Design review of a minibinder against a DUF4440 domain-containing protein

The starting design was a 66-residue minibinder with three helices and a C-terminal tail, set against a DUF4440 domain-containing protein from Sphingomonadales.

Target sequence: MGYTGPAEDRLAIRELIEAYADAVTRRDAEDWVACWAEDARWEMPDYPEFPPQTGRENIVNLWVSAMAQYPGIMFQAWPGAIEVEGDRAKVRCWTAEVYDQDGDTVRDRGAYEDECVKVDGRWLFSKRSFRNIHKQKQPRGA

Starting binder sequence: NQFADSLKAAEGNPELYAIAKAYYDKYKANKDDPDAAKITSKLMIEIYSEMFKVLRKNPDFHFPFK

Here is the predicted structure of the unmutated complex.
């Protein structure tokens, strides 16, 4: 597993991941939802309380309601693997973020297992499956 | 049906279940309205906002929605 397929496609997928992270950091719903395919799927298997969200509208509605939970978020993400096959791709993506929560600094590490599709010349997420790796919570000013 | 999925997912938590049930009933009452898509989107934001209030009571709960 590594980086396979045309370099132009792999660059566009890296920029998709960066655009997503930028939109999360700015908490910008329009730019964030633009990263998703119309019939995409967003899932968090470690959180059975939140079933998979299907469709761009459902995905953005959950995300918008959640953004109040991440004041001051800085979101970083990078692909550890990109496998392009025609107009489809698979990505293993690592995430790291910091934000404030109730007077504490929270530092999260996670992973996305991604599927991407190329639609009208643009790469979009068709599926993102999030898993939490580690969280660290620390009183601010400590 | 995201509301039905949320209701089933909440079965193990009475406080979350009460929220999910109320919103499932609101969804059903409005699903045939001419503006159903807009109403449903508003209800989706509201249900998650209410659920987050419950989940925030647990200081160890990690919100994965990024």
């Amino acid at each position: 597993m590594g980086y396979t397929g045309p370099a132009e496609d792999r660059l566009a997928i890296r920029e998709l991941i960066e655009a997503y992270a930028d939109a999360v950091t700015r908490r910008d719903a329009e730019d964030w939802v633009a990263c998703w395919a119309e019939d995409a799927r967003w899932e968090m298997p470690d959180y059975p309380e939140f079933p998979p969200q299907t469709g761009r509208e459902n995905i953005v509605n959950l995300w918008v309601s959640a953004m109040a939970q991440y004041p001051g978020i800085m979101f970083q993400a990078w692909p550890g693997a990109i496998e392009v096959e025609g107009d489809r791709a698979k990505v293993r993506c690592w995430t790291a973020e910091v934000y404030d929560q109730d007077g504490d600094t929270v530092r999260d590490r996670g992973a996305y297992e991604d599927e991407c599709v190329k639609v009208d010349g643009r790469w979009l997420f068709s599926k993102r499956s999030f898993r939490n790796i580690h969280k660290q919570k620390q009183p601010r000013g400590a | 049906n995201q509301f039905a999925d949320s209701l089933k997912a909440a079965e193990g938590n009475p406080e979350l279940y009460a929220i999910a049930k109320a919103y499932y009933d609101k969804y059903k009452a409005n699903k045939d309205d001419p503006d159903a898509a807009k109403i449903t989107s508003k209800l989706m934001i509201e249900i998650y906002s209410e659920m987050f209030k419950v989940l925030r009571k647990n200081p160890d709960f990690h919100f994965p929605f990024k």

Every structure and outcome described here was computed, and none was measured in an experiment.

The binder's first helix lay beside target E49, P51 and Q53, while its third ran along target F50 and the helix spanning E57 to Q69. The tail reached in among the target's aromatic side chains and strands, ending at binder K66. Each variant was made from the best design up to that point, called the baseline, and compared with it. Edited positions always belong to the binder.

1. The first variant changed F to N at position 61 and P to S at position 64, both in the tail. Both old residues had rested against target Y47, and the proline also met target M44 and F130. Predicted binding was stronger, and this became the baseline. The asparagine found no lasting partner, but the serine hydrogen-bonded to target Y47 and N132 and lay against D108 and F130. Unlike proline, serine offers a hydroxyl and a backbone NH, which may suit this partly polar spot, though the edits were not tested separately.

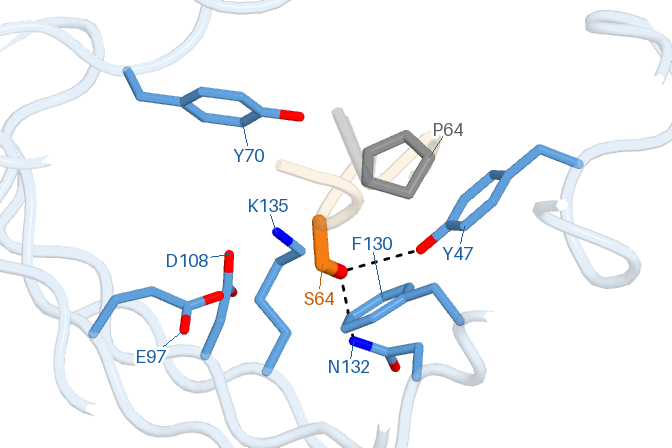
P to S at position 64 is shown among target residues including Y47, D108, F130 and N132, with the old side chain gray, the new one orange and the target's residues blue. Here and below, any dashes link polar atoms that lie close in one sampled model; only those that persist from model to model count as bonds in the text.

2. Four edits came together: S to T at position 6, S to R at 41, Y to F at 48 and K to I at 66. Binder S6 had grazed target P51, S41 had hydrogen-bonded to target E57 and N61, and Y48 had bonded to target Q53 beside F50 and L62. The lysine had lain among target V24, Y70, I73 and F75, forming salt bridges with E97 and D108. The set was predicted to strengthen binding and was carried forward. The isoleucine kept the backbone bonds to target Y20 and Y112 and added contact with W63, A66 and M67. Binder F48 stayed against target F50 and L62, while T6 and R41 made only glancing contact. Filling a hydrophobic pocket plausibly outweighed the lost polar bonds, although no single edit can take the credit.

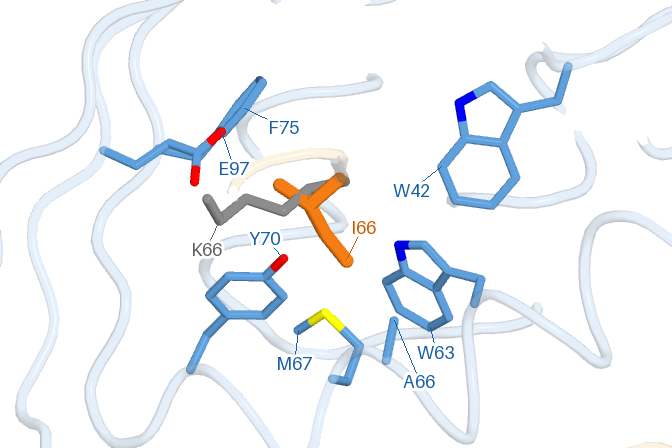
K to I at position 66 is shown with target residues including W63, A66, M67, F75 and E97.

3. This variant changed R to Y at position 41, I to Q at 45, F to T at 65 and I to F at 66. The arginine had brushed target N61, and binder I45 had lain on target N61 and V64. Binder F65 had sat among target W42, M44, Y47, F50, L62 and F130, with I66 in its neighboring pocket. Predicted binding was far weaker, and no reliable placement of the binder emerged. With no contacts to inspect, an emptied site at 65 and a crowded one at 66 remain guesses.

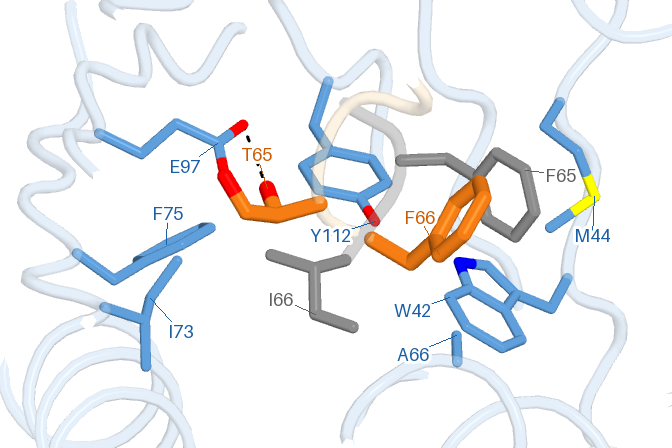
I to F at position 66 and F to T at 65 are shown with target residues including W42, M44, F75 and Y112.

4. The edits were A to R at position 9, F to Y at 52, F to L at 65 and I to V at 66. The alanine had touched target P51, binder F52 had covered target F50, L62, S65, A66 and Q69, and the last two residues had filled their hydrophobic sites. The combination was computed to be highly unfavorable. The leucine lost target Y47, F50 and F130, and the valine lost W63, A66 and M67. The tyrosine left target F50 and bonded to Y70, while the arginine bonded to the backbone of P48. These polar gains apparently could not repay the thinner packing.

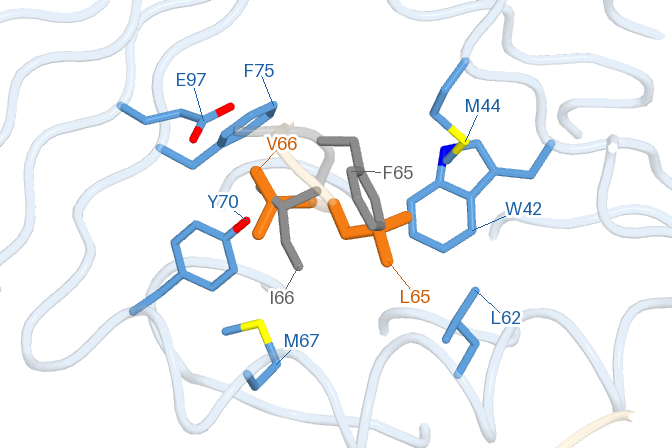
I to V at position 66 and F to L at 65 are shown with target residues including W42, M44, L62, M67 and F75.

5. Next came M to T at position 44, which had rested on target N61, and S to K at 64, which had hydrogen-bonded to target Y47, Y70 and N132. The pair was predicted to destabilize the complex greatly. The threonine hardly reached target N61, and the lysine exchanged the serine's hydrogen bonds for a salt bridge with target D108. A long charged side chain may fit poorly where a short hydroxyl had close partners.

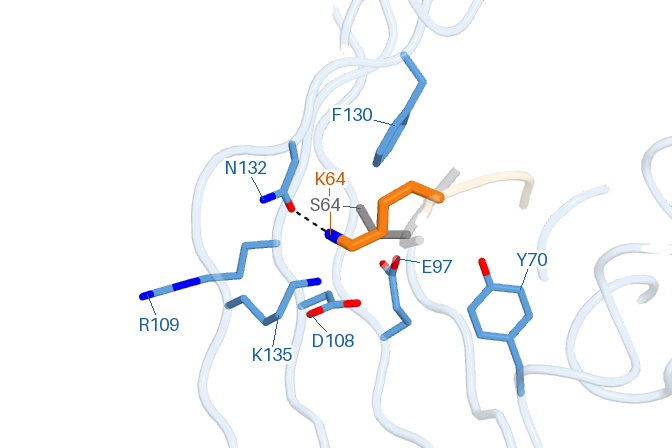
S to K at position 64 is shown with target residues including Y70, D108, F130 and N132.

6. R to Q at position 41, at the edge of target N61, accompanied F to Y at 65, in the cluster around target W42 and F130. Predicted binding was much weaker. The glutamine gained a hydrogen bond to target N61, but the tyrosine lost Y47, F130 and the backbone bond to Y70. Neighboring binder S64 also lost hydrogen bonds to target Y47 and N132, suggesting that the extra hydroxyl displaced the tail.

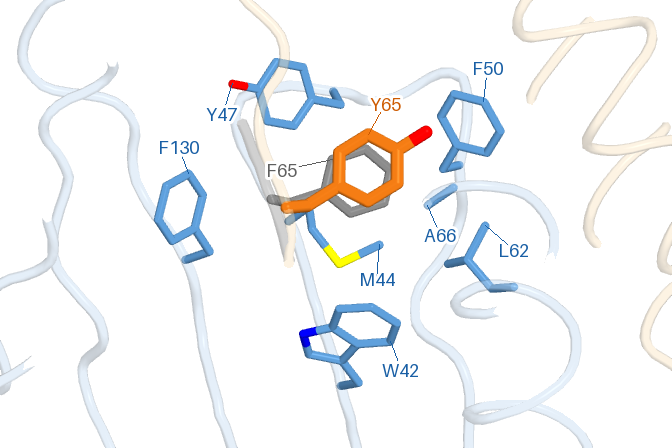
F to Y at position 65 is shown with target residues including W42, M44, Y47, F50 and F130.

7. The sole edit was R to K at position 56, where the arginine had leaned on and hydrogen-bonded to target Q69. Predicted binding was essentially unchanged, so the baseline stayed. Lysine kept the hydrogen bond and the charge, which seemed sufficient here.

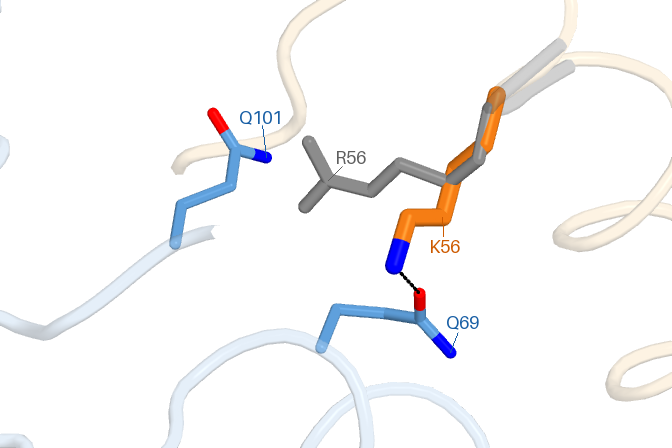
R to K at position 56 is shown with target Q69 and Q101.

8. This variant changed L to F at position 16, R to T at 41, L to F at 55 and I to L at 66. Both leucines had touched target E49, with binder L55 also on target F50. The arginine had skimmed target N61, and the isoleucine had reached target W63, A66 and M67. The edits were predicted to weaken binding. Both phenylalanines kept the old contacts, binder F55 added target Y47, and the threonine bonded to target E57. Binder L66, however, lost target W63 and A66, so side-chain shape may matter there even at equal size.

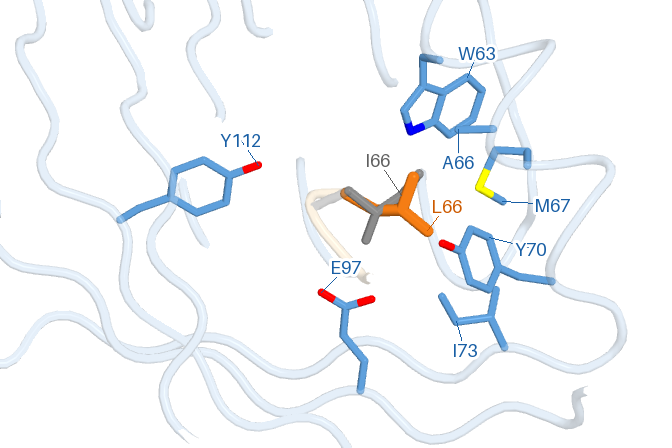
I to L at position 66 is shown with target residues including W63, A66, M67 and Y70.

9. The edits were R to K at position 41, F to Y at 48, L to A at 55 and F to P at 65. The arginine had been marginal, near target N61, whereas the other three had all touched target F50. The result was computed to be strongly unfavorable. The lysine remained marginal and the tyrosine bonded to target Q53, but the alanine lost contact. The proline retained only target Y47 and F130 and, lacking a backbone NH, no longer bonded to Y70. Lost hydrophobic contact was a likely cause.

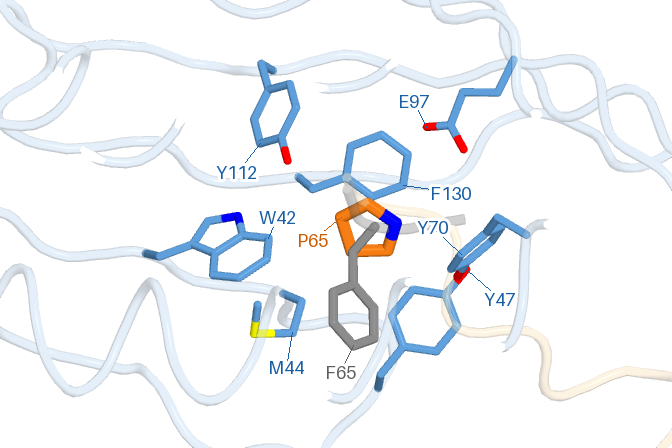
F to P at position 65 is shown with target residues including W42, M44, Y47, Y70 and F130.

10. Here the edits were M to I at position 44, F to Y at 52 and I to A at 66. The old residues had touched, respectively, target N61, the patch from F50 to Q69, and the pocket around W63 and F75. Predicted binding was weaker. The new isoleucine still met target N61, but the tyrosine kept only Q69. The alanine preserved the backbone bonds while touching just target V24 and F75, probably leaving the pocket underfilled.

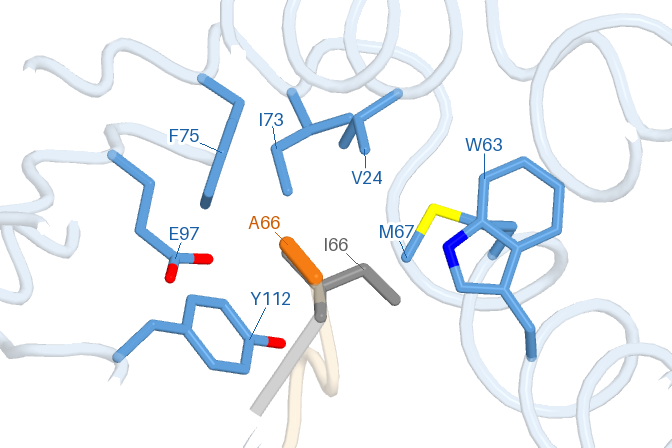
I to A at position 66 is shown with target residues including V24, W63, M67, F75 and Y112.

11. A to K at position 37 replaced a third-helix residue that had made no lasting contact with the target. This edit was predicted to stabilize the complex and entered the baseline. The lysine formed a salt bridge with target E57, and binder Q2 gained a hydrogen bond to target N61. The likely benefit was a complementary charge at the rim that cost no existing packing.

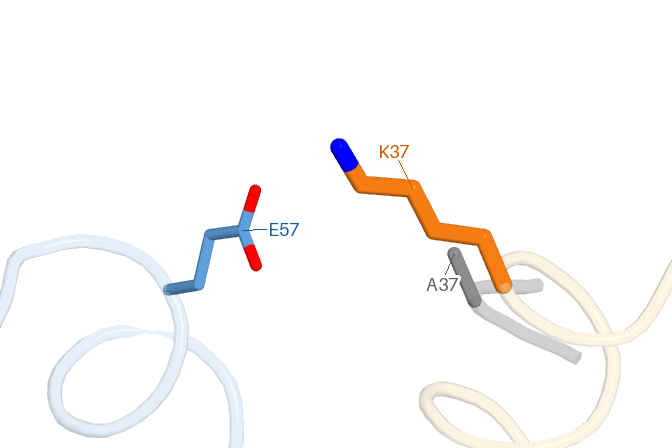
A to K at position 37 is shown with target E57.

12. Three residues with no persistent target partners were edited: N to R at position 13, K to E at 28 and K to E at 42. Together they were computed to be unfavorable. The arginine formed a salt bridge with target E49 and neither glutamate engaged the target, while binder Q2 lost bonds to target N58 and N61. The contacts gave no clear cause, though added negative charge may suit this acidic target poorly.

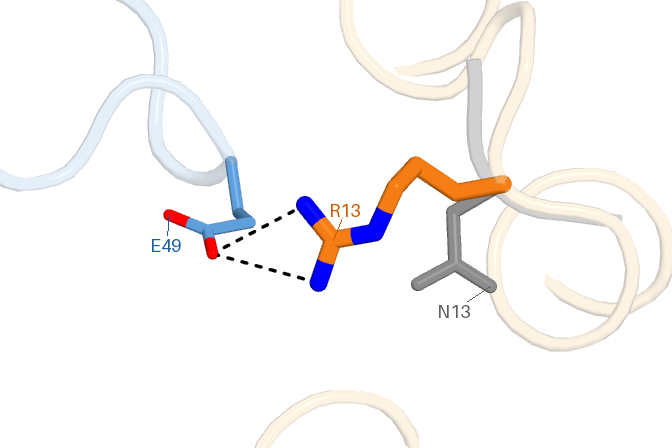
N to R at position 13 is shown with target E49.

13. Four phenylalanines changed: F to Q at position 48, F to V at 52, F to M at 63 and F to M at 65. All had touched target F50, and the tail pair had also met target Y47. Predicted binding was far weaker. The glutamine made hydrogen bonds but left target F50, and the valine touched only S65. Binder M63 kept target Y47 and F50, whereas M65 lay against F130 alone. Smaller or more flexible side chains apparently could not replace the rings as a group.

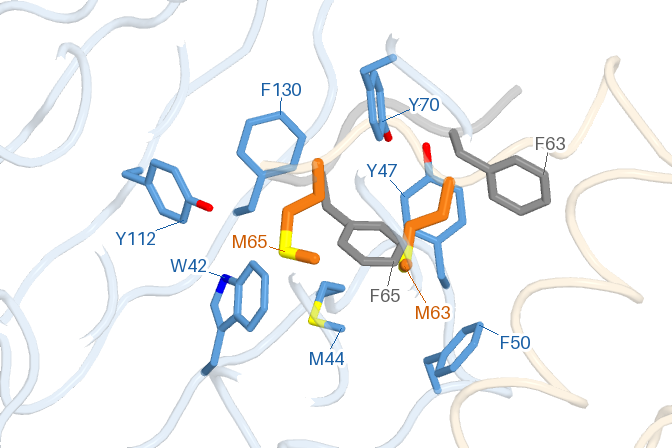
F to M at positions 65 and 63 is shown with target residues including W42, M44, Y47, F50 and F130.

14. This variant combined F to Y at position 48, L to A at 55 and F to N at 63. All three had bordered target F50, and the backbone of binder F63 had bonded to target Y70, Y99 and K135. The edits were predicted to weaken binding sharply. The tyrosine bonded to target Q53, but the alanine and asparagine both lost F50, and of the backbone bonds at 63 only that to target Y70 survived. Binder K37 also lost its salt bridge. Uncovering target F50 probably contributed.

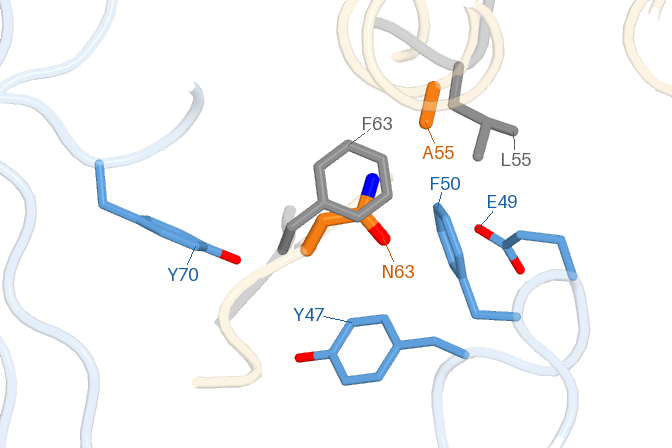
F to N at position 63 and L to A at 55 are shown with target Y47, E49, F50 and Y70.

15. The edits were T to S at position 6, R to A at 41, F to I at 52 and H to K at 62. The first two had skimmed target P51 and N61, the phenylalanine had covered target F50, S65, A66 and Q69, and the histidine had rested on target K135. The set was predicted to destabilize the complex severely. The isoleucine kept the same partners and the alanine stayed marginal. The serine and lysine made bonds involving the backbone at target E49 and Y47, respectively. Contact with target K135 disappeared, as did binder Q2's hold on target N58 and N61, but these changes did not clearly explain so large a loss.

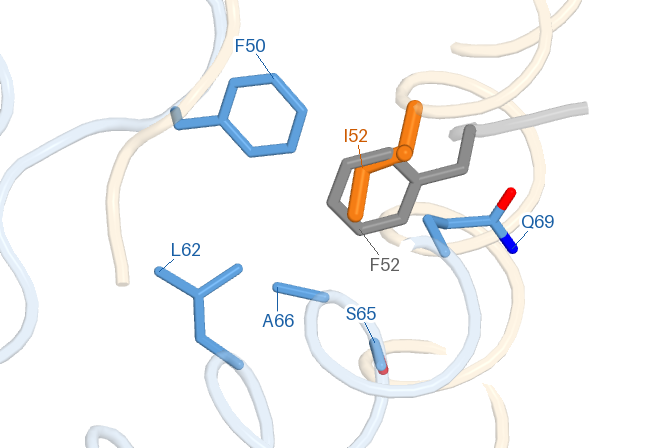
F to I at position 52 is shown with target F50, L62, S65, A66 and Q69.

16. S to W at position 49, which had hydrogen-bonded to target S65, was paired with F to Y at 65, in the site lined by target W42 and F130. Predicted binding was much weaker, and the complex could not be modelled with confidence. Tryptophan may have been too bulky between the helices, but the same tyrosine had also accompanied a large loss in variant 6.

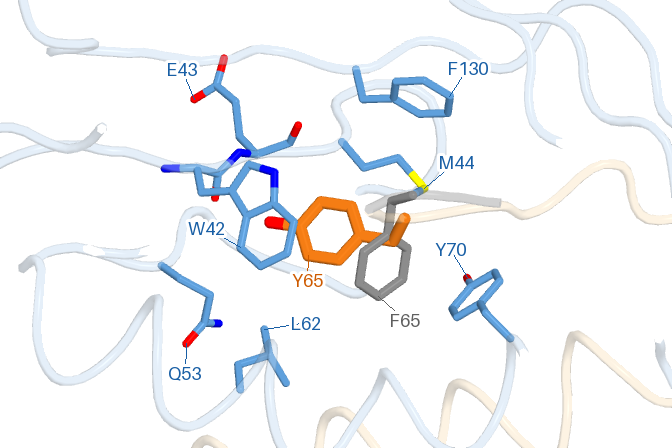
F to Y at position 65 is shown with target residues including W42, M44, L62 and F130.

17. This variant changed A to V at position 10, M to A at 44 and K to A at 53. Only the methionine had reached the target, lightly, at N61. The combination was computed to be favorable and became the baseline. The valine gained contact with target E49, binder A44 settled against target N61, and binder A53 stayed out of contact. A closer fit at the edges, or alanine's preference for helices, could have helped, but the contributions were not separated.

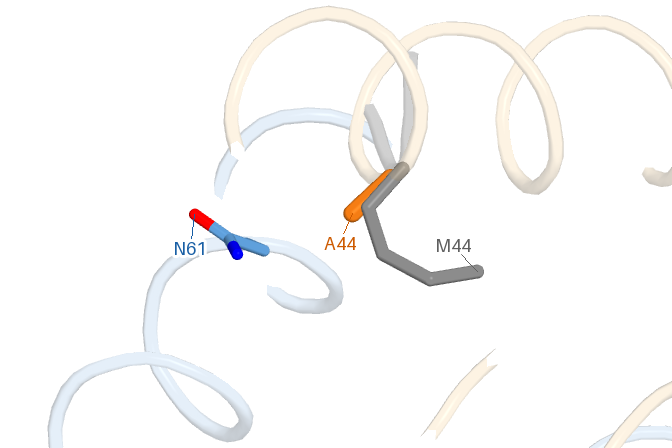
M to A at position 44 is shown with target N61.

18. N to R at position 13 and K to E at 28 were tried again, with neither old residue engaging the target. Predicted binding stayed about the same, and the edits were not kept. The arginine again paired with target E49, without evident benefit. This pointed to the glutamate at position 42 as the liability in variant 12, although the baselines differed.

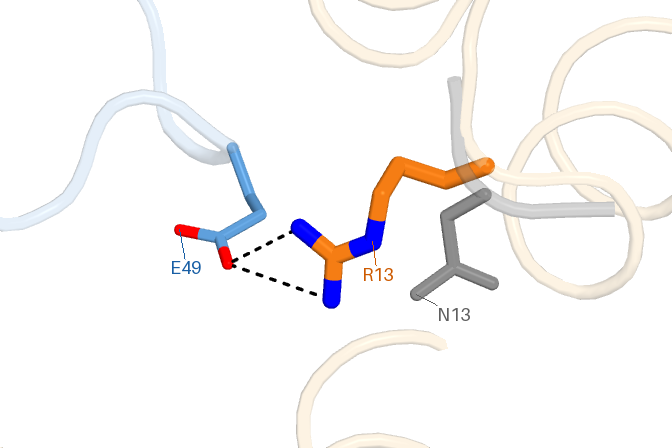
N to R at position 13 is shown beside target E49.

19. D to G at position 32 altered a loop residue that lay away from the target. The edit was computed to be neutral, and the baseline stood. The glycine likewise made no contact, consistent with a site outside the interface.

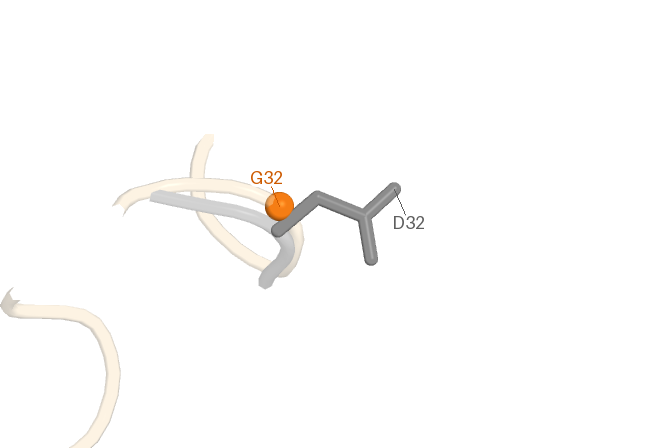
D to G at position 32 is shown, with no target residue close enough to be drawn.

The best design was variant 17, which also carried the edits of variants 1, 2 and 11. Its predicted binding was far stronger than that of the start, and its interface was modelled with confidence.

Final binder sequence: NQFADTLKAVEGNPELYAIAKAYYDKYKANKDDPDAKKITRKLAIEIFSEMFAVLRKNPDNHFSFI

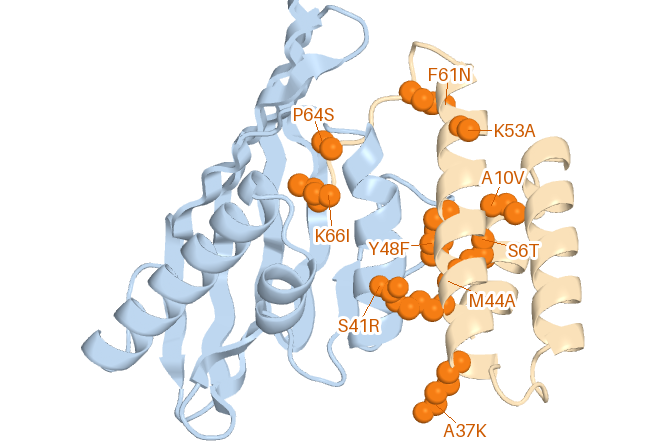
The whole final complex is shown with the target pale blue, the binder pale orange and the side chains that differ from the start as orange spheres.

Against this target, the predictions favored a closely fitted tail. That meant serine at binder position 64 to bond with target Y47 and N132, phenylalanine at 65 among target W42, M44 and F130, and isoleucine at 66 against target W63, M67 and F75. The tail's backbone bonds to target Y20, Y70 and Y112 completed the fit. The predictions also favored hydrophobic cover for target F50 from binder F48, F52, L55 and F63, with small residues at 44 and 49 facing the target helix. At the rim, lysine at 37 was favorable, though its salt bridge to target E57 did not persist in the final model, and either arginine or lysine served at 56.

Every variant that replaced binder F65 had much weaker predicted binding, and every replacement of F52 or I66 also came with a predicted loss, though always alongside other edits. The predictions therefore argued against shrinking these side chains, adding hydroxyls to their rings or trading their packing for polar bonds, and more tentatively against an acidic residue at binder position 42.